# Mutating a minibinder against molybdenum cofactor biosynthesis protein B

The target is molybdenum cofactor biosynthesis protein B from Deinococcus.

Target sequence: MTDLSPSPATTAHHAAAPRSVRAAVLTVSDTRSEETDTSGQYLLAELRAGGHEVVGYRVVKDDALIIRSTLTDFMRDAVVVISSGGTGITGRDVTIPVVESLLTKPMPGFGELFRMLSYREVGGAAMLSRAVGGLAGHTLLFALPGSLNAVRTAWEGLLRDELGHLAFEVARHGQPGTAQPGQAGGVG

Starting binder sequence: MISSREFRTLEEAFRALIEFASPDEAERLRRAIADLHEASFEELVALFRIVVRLQNRGLVGGATEEQQRAFSVIGRLLGERFDQFLGDDEGR

Here is the predicted structure of the unmutated complex.
């Protein structure tokens, strides 16, 4: 077996990731309002507790055009957009196709890991739990199921500890005149 | 037991991922690879969590097209292993 130790330069770069990001939350629901949106309120509280700036929050109906326009509006100001709801496996699941159409670099393992974590919580019902994430231009974009339990699973298991680092790297690589192709292998 | 083909693919993906790992993460990966064939469900979840985190860092941090393909392959293989585990767990 070969040595798996990382290089010192790679280690130093990862240690410098910033803590605060500009984030937005979208809840997709035909029945909830901002007052009854426990999943959205959980995300807002968690983002603020982590030192992040919430720059947008909206509850919208399960309608593909409204979802798309709201996501693109948020992407103007936010580096991270987290949506929840409208992601079931029925023929009326419109959020996943909308988000996938916006992703320029999908994260192929995100949905699978979410189902594995959900399996621990809900057993076989996890097969109905769908999530997707990736990079949409310069914005990290995620679509989660609408229940509070699903949102907690995704936040605690997949996003909370990684979000600041990912957003910092997106900002560095997206800045005009700061692109450093030779650095991508060394500084990431 | 992991087939030799699957092991080689996972090893290649892990090597690509080391460039994005802290020393602690690299050590966890090394231990997970060594024990993969005897991994419990919880150990598979822990491995998958690390792999996805490093894939995401690589994807954002300028991973080459070859590295991105390796990330996609490992995601698919782990998902297939998880689906197999779900089938076995239902039988318990």

All structures here are computed, and every verdict on binding is a prediction drawn from a modeled interface, not a measurement.

## V60P and G61R

Q: What happens when proline and arginine enter the end of the binder's helix 3?

A: The design ranks lower than the start, which remains the current lead. Binder V60 originally rests against target E169 and V170, while G61 grazes target H173. The mutant cannot be placed with confidence, so its contacts are unknown. Proline may disturb the helix, since it lacks a backbone hydrogen-bond donor.

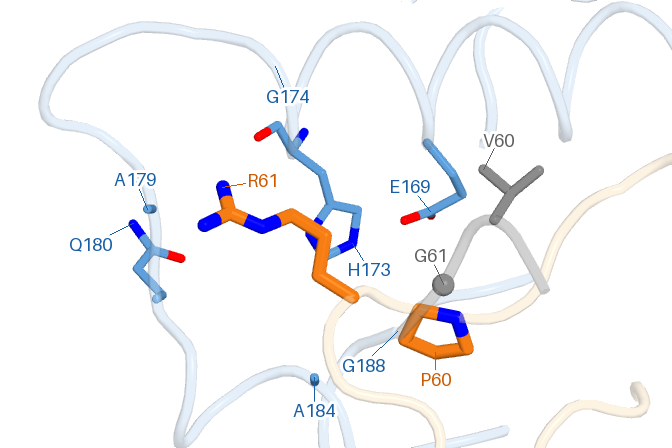
V60P and G61R laid onto the starting pose near target E169 and H173, with old side chains gray, new ones orange and target residues blue. Throughout, dashed lines are the polar contacts of just the one model drawn; the discussion ignores those that don't recur across predictions.

## A26R and V60L

Q: How does leucine fare at position 60, alongside arginine in helix 2?

A: Predicted affinity is about the same, and neither mutation is kept. Binder position 26 has no lasting contact with the target in either form. In a shifted pose, L60 retains valine's partners and also reaches target L135 and L166, yet the wider contact brings no clear advantage.

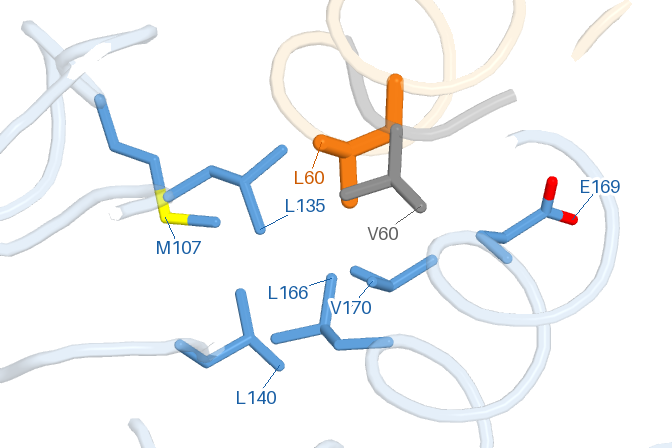
V60L among target L135, L166, E169 and V170.

## F48M and N56F

Q: Suppose helix 3 gives up one phenylalanine and acquires another two turns along. What follows?

A: The design ranks far higher and becomes the current lead. Binder M48 keeps the old ring's contacts with target G109, L113 and M116, though not E112. F56 lies against target M107 and L166, as asparagine does, and adds L140. The pose shifts, and binder D83 gains a salt bridge to target R115.

An aromatic ring plausibly suits that hydrophobic patch better than a polar amide, and flexible methionine may help the helix settle. The two mutations arrive together, so neither can claim the gain alone.

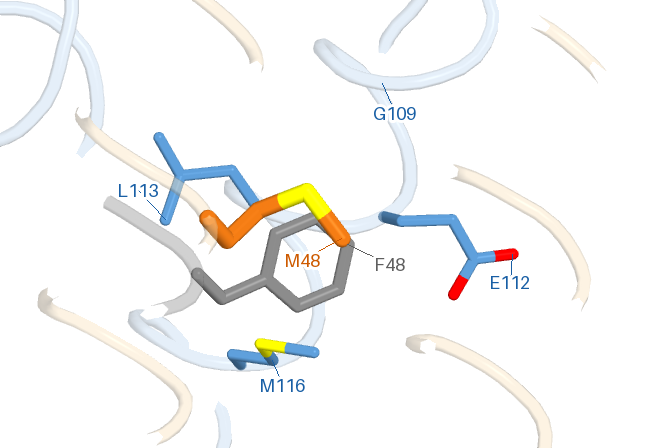
F48M beside target G109, E112, L113 and M116.

## G79R and F82Y

Q: What do an added charge and an added hydroxyl do on helix 4?

A: The calculation strongly disfavors them, and the current lead stands. Binder G79 only brushes target E112 and R115; R79 forms a salt bridge with the first but sits near the positive charge of the second. Y82 hydrogen-bonds to the target's R115 backbone and keeps M116 and Y119, but loses phenylalanine's contact with M127. The salt bridge from binder D83 also disappears. The new polar contacts may not repay that disruption.

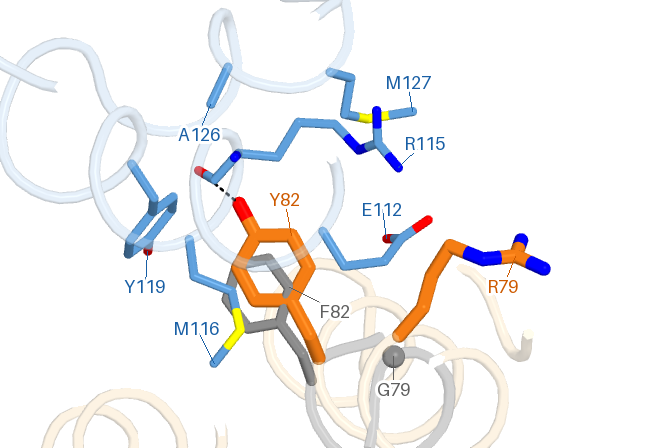
G79R and F82Y with target E112, R115, M116, Y119 and M127.

## G61R

Q: How does arginine at position 61 behave without proline next door?

A: Predicted affinity is higher, and G61R joins the current lead. Where glycine merely skims target A179 and Q180, arginine forms a salt bridge with target E169 and leans on H173. Its length and complementary charge probably explain the gain. This also casts suspicion on proline in the earlier pair, although the binder has since changed elsewhere.

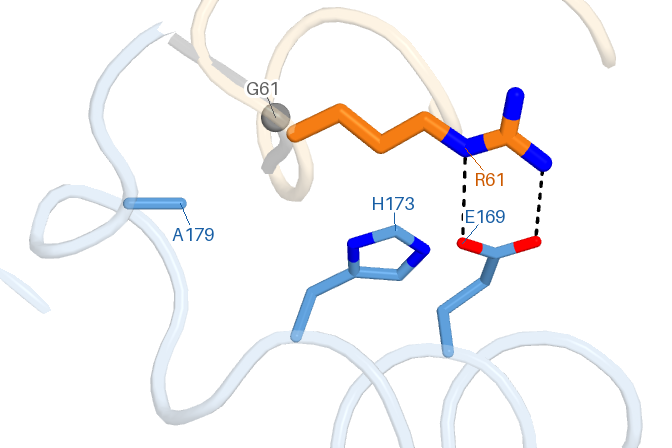
G61R near target E169, H173 and A179.

## L44R

Q: And what about arginine toward the other end of helix 3?

A: By the model, this design is far less likely to bind, so it is dropped. Binder L44 sits against target M116, whereas R44 hardly reaches it. Farther away, binder F56 loses target F142 and R61 loses its packing against target H173. A charged group seems a poor substitute for leucine beside a nonpolar methionine.

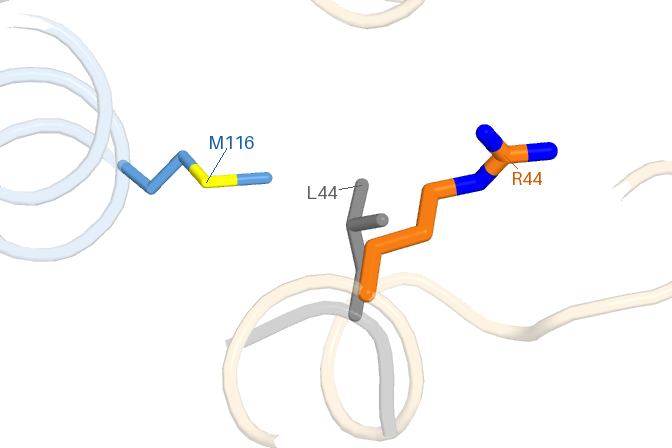
L44R beside target M116.

## Q55I and F82R

Q: What if position 55 turns hydrophobic while position 82 turns charged?

A: The pair ranks far lower, leaving the current lead in place. As the pose shifts, binder position 55 trades target M107 for P108. R82 hydrogen-bonds to the target's E112 backbone, but gives up the ring's packing with R115 and Y119 and brings like charge near R115. Both designs that make position 82 more polar fare badly, suggesting a preference for phenylalanine, though each carries a second mutation.

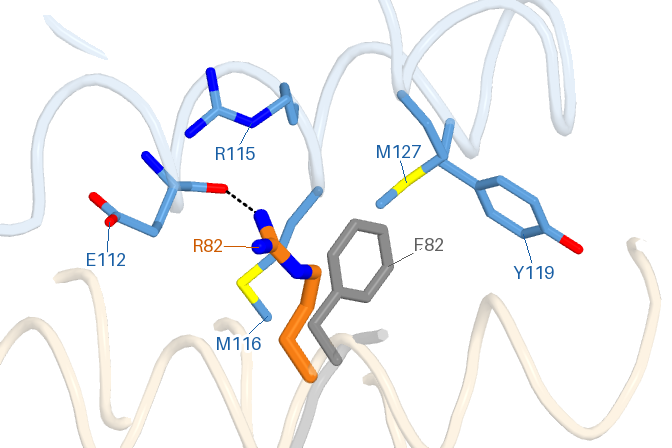
F82R among target E112, R115, M116 and Y119.

## V60L and L78Q

Q: How does V60L do when paired with glutamine in helix 4?

A: Predicted affinity is much lower, and both are discarded. Binder L60 adds target L166 to valine's contact with E169, while Q78 loses leucine's faint contact with target M116. The backbone hydrogen bond from binder A63 to target K105 also goes. Since V60L is tolerated in an earlier design, L78Q is the likelier cause, perhaps through weaker packing within the binder.

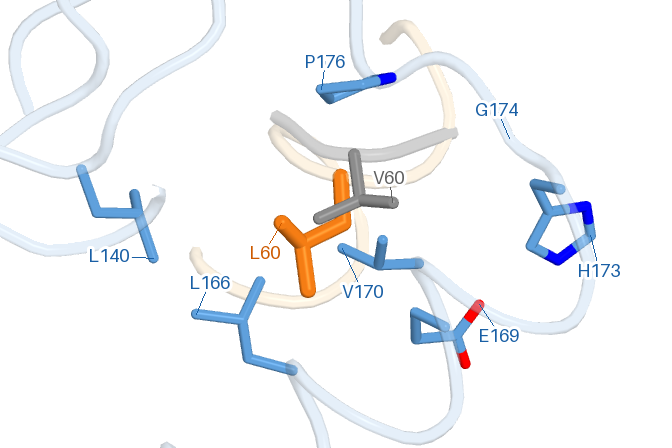
V60L near target L166, E169, V170 and H173.

## D89N

Q: Does removing the charge at position 89 matter?

A: The ranking hardly moves, and aspartate stays. Binder D89 hydrogen-bonds to target Y119, which asparagine only grazes. That bond appears to contribute little, possibly because water competes for it.

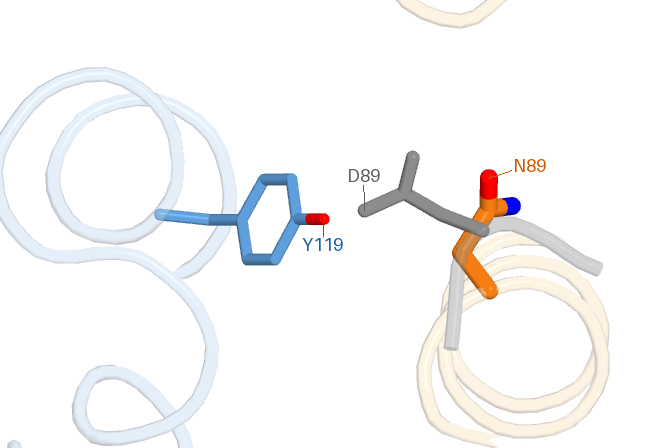
D89N beside target Y119.

## Q55F and R57N

Q: What comes of a ring at position 55 and a short amide at 57?

A: This design is heavily disfavored by the calculation and is set aside. Binder F55 extends glutamine's contact with target M107 to P106 and P108. N57 hydrogen-bonds to target H165, replacing arginine's marginal contact with E169. However, binder L44 and M48 both lose target M116, so gains along one stretch of helix 3 may come at the expense of another.

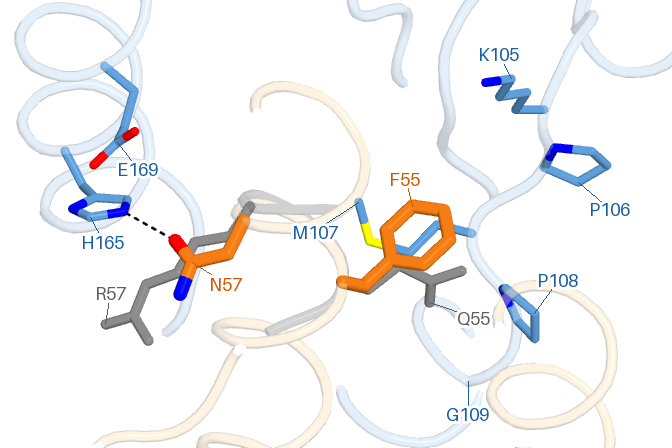
Q55F and R57N with target P106, M107, P108, H165 and E169.

## L54M and G75T

Q: What is the effect of methionine in helix 3 and threonine in place of a helix 4 glycine?

A: The design is more likely to bind, by the model, and takes over as the current lead. Binder position 54 makes no consistent target contact before or after. G75 scarcely meets target E112, whereas T75 nestles against P108, G109 and E112. Filling that gap is a reasonable explanation, but an effect of M54 within the binder cannot be excluded.

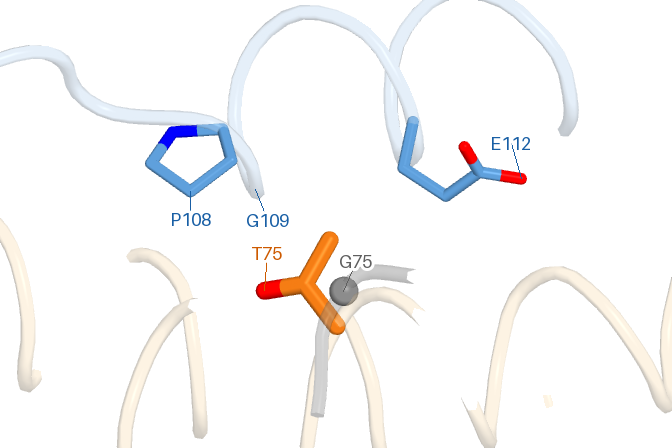
G75T against target P108, G109 and E112.

## L59V

Q: What happens when the side chain at position 59 is shortened?

A: Predicted affinity is essentially unchanged, and leucine is retained. Binder L59 touches target K105, M107, G134, L135 and L140. Valine keeps M107 and L135, along with the backbone hydrogen bond to target G177, and these apparently suffice.

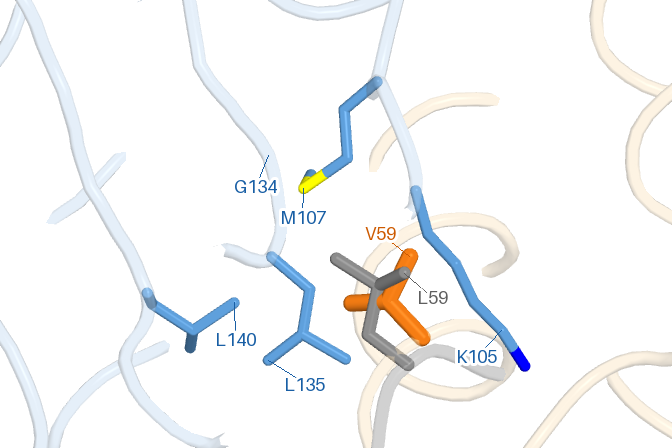
L59V among target K105, M107, G134, L135 and L140.

## V52F and Q68M

Q: How does the design respond to more bulk at 52 and less polarity at 68?

A: It ranks about level with the current lead, which stays. Binder V52 meets target G109 and L113, and F52 additionally reaches M107, F110, L158 and E162. M68 keeps target K105 but exchanges glutamine's hydrogen bond to the P106 backbone for simple packing. Losses elsewhere, including binder F56 against target F142, may offset the ring's wider reach.

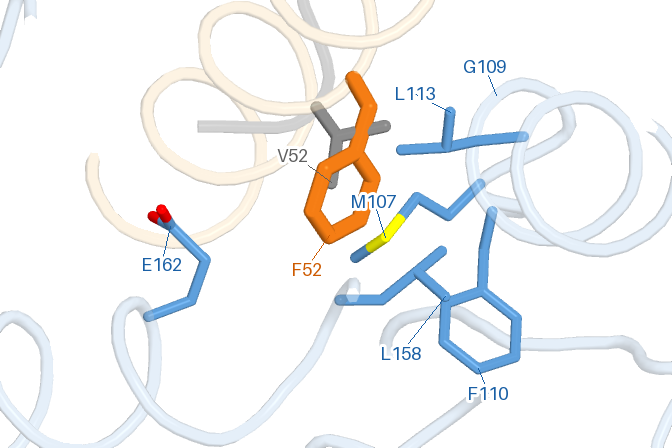
V52F with target M107, G109, F110, L113, L158 and E162.

## V45L and R49L

Q: What do leucines on successive turns of helix 3 bring?

A: The calculation has no clear preference, so neither is adopted. Binder L45 settles against target M116, L117 and R120, which valine only brushes. L49 keeps target L113 and removes a like charge near R120, but forfeits arginine's hydrogen bond to the G157 backbone. These effects may roughly cancel.

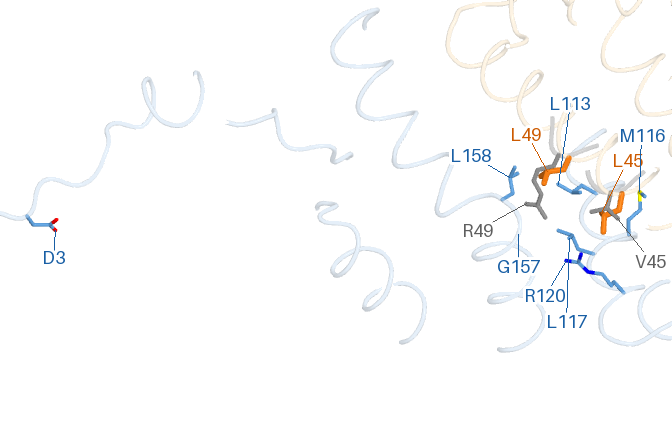
V45L and R49L near target L113, M116, L117, R120 and G157.

## V52F and T75S

Q: What if V52F comes with serine at position 75?

A: Predicted affinity stays about level, and the current lead is unchanged. Binder F52 again spreads beyond valine's partners, and F56 again loses target F142. S75 keeps target P108 and hydrogen-bonds to the G109 backbone, but lacks threonine's contact with E112. In neither pairing does bulk at 52 yield a net benefit.

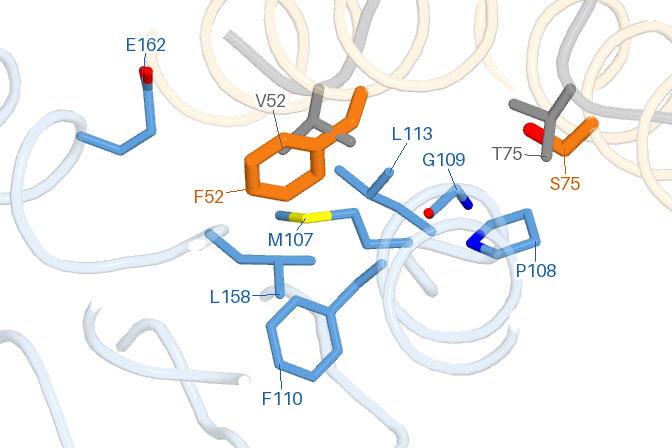
V52F and T75S with target P108, G109, F110, L113 and L158.

## L44K and R49F

Q: What results from moving a positive charge from position 49 to 44, with a ring left at 49?

A: The design ranks far lower and is not carried forward. Binder K44 makes only glancing contact with target M116, leucine's partner. F49 keeps target L113 but loses the hydrogen bond to G157, and the pose shifts. Because L44R alone is strongly disfavored and the design with R49L is tolerated, lysine is the main suspect, though the ring may contribute.

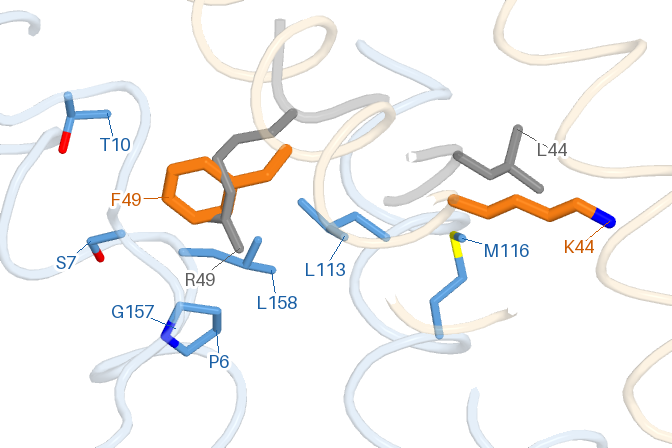
L44K and R49F near target L113, M116 and G157.

## R53K

Q: Is there a difference between arginine and lysine at position 53?

A: By the model, the two are about equally likely to bind, and arginine remains. Binder K53 still touches target E162 but lacks arginine's salt bridge to it. Binder L44 also slips from target M116, so losing that contact cannot by itself explain the earlier results with charge at 44.

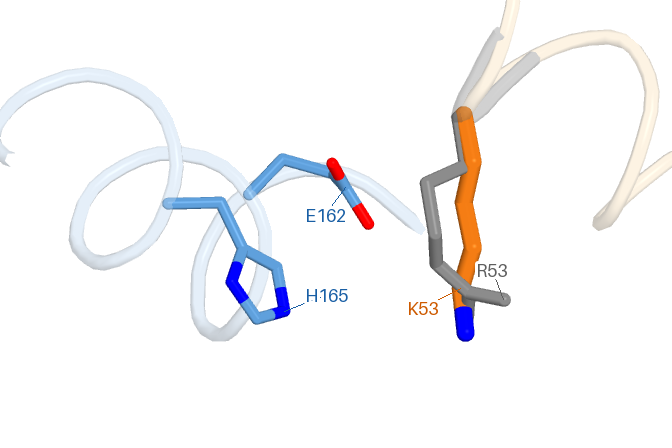
R53K beside target E162 and H165.

## The final design

The best design carries F48M, L54M, N56F, G61R and G75T. Its modeled interface is confident, and its predicted affinity is far higher than that of the start.

Final binder sequence: MISSREFRTLEEAFRALIEFASPDEAERLRRAIADLHEASFEELVALMRIVVRMQFRGLVRGATEEQQRAFSVITRLLGERFDQFLGDDEGR

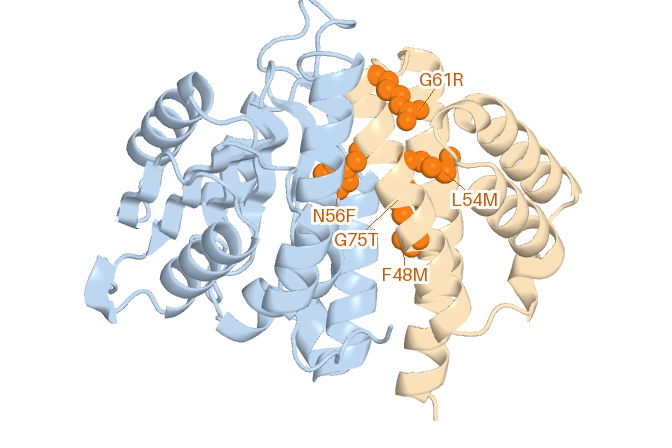
The final complex, with the target pale blue, the binder pale orange and the mutated side chains as orange spheres.

## What this target wants

The predictions favor a hydrophobic face on binder helix 3: L44, M48 and V52 along target G109, L113 and M116, then F56 and L59 around target M107 and L140. The largest gain comes from M48 and F56 together. On helix 4, they favor F82 against target R115, M116 and Y119, and apparently a small side chain such as threonine or serine at 75, beside target P108 and G109.

Among charged contacts, the best supported is binder R61 with target E169, while the salt bridge from binder R53 and the hydrogen bond from D89 seem dispensable.

The calculation disfavors positive charge at binder position 44. Paired mutations also caution, less conclusively, against proline at 60, more polar residues at 78 and 82, and hydrophobic replacements for Q55. Larger side chains at 45, 52 and 60 touch more of the target, but no design containing them improves predicted affinity.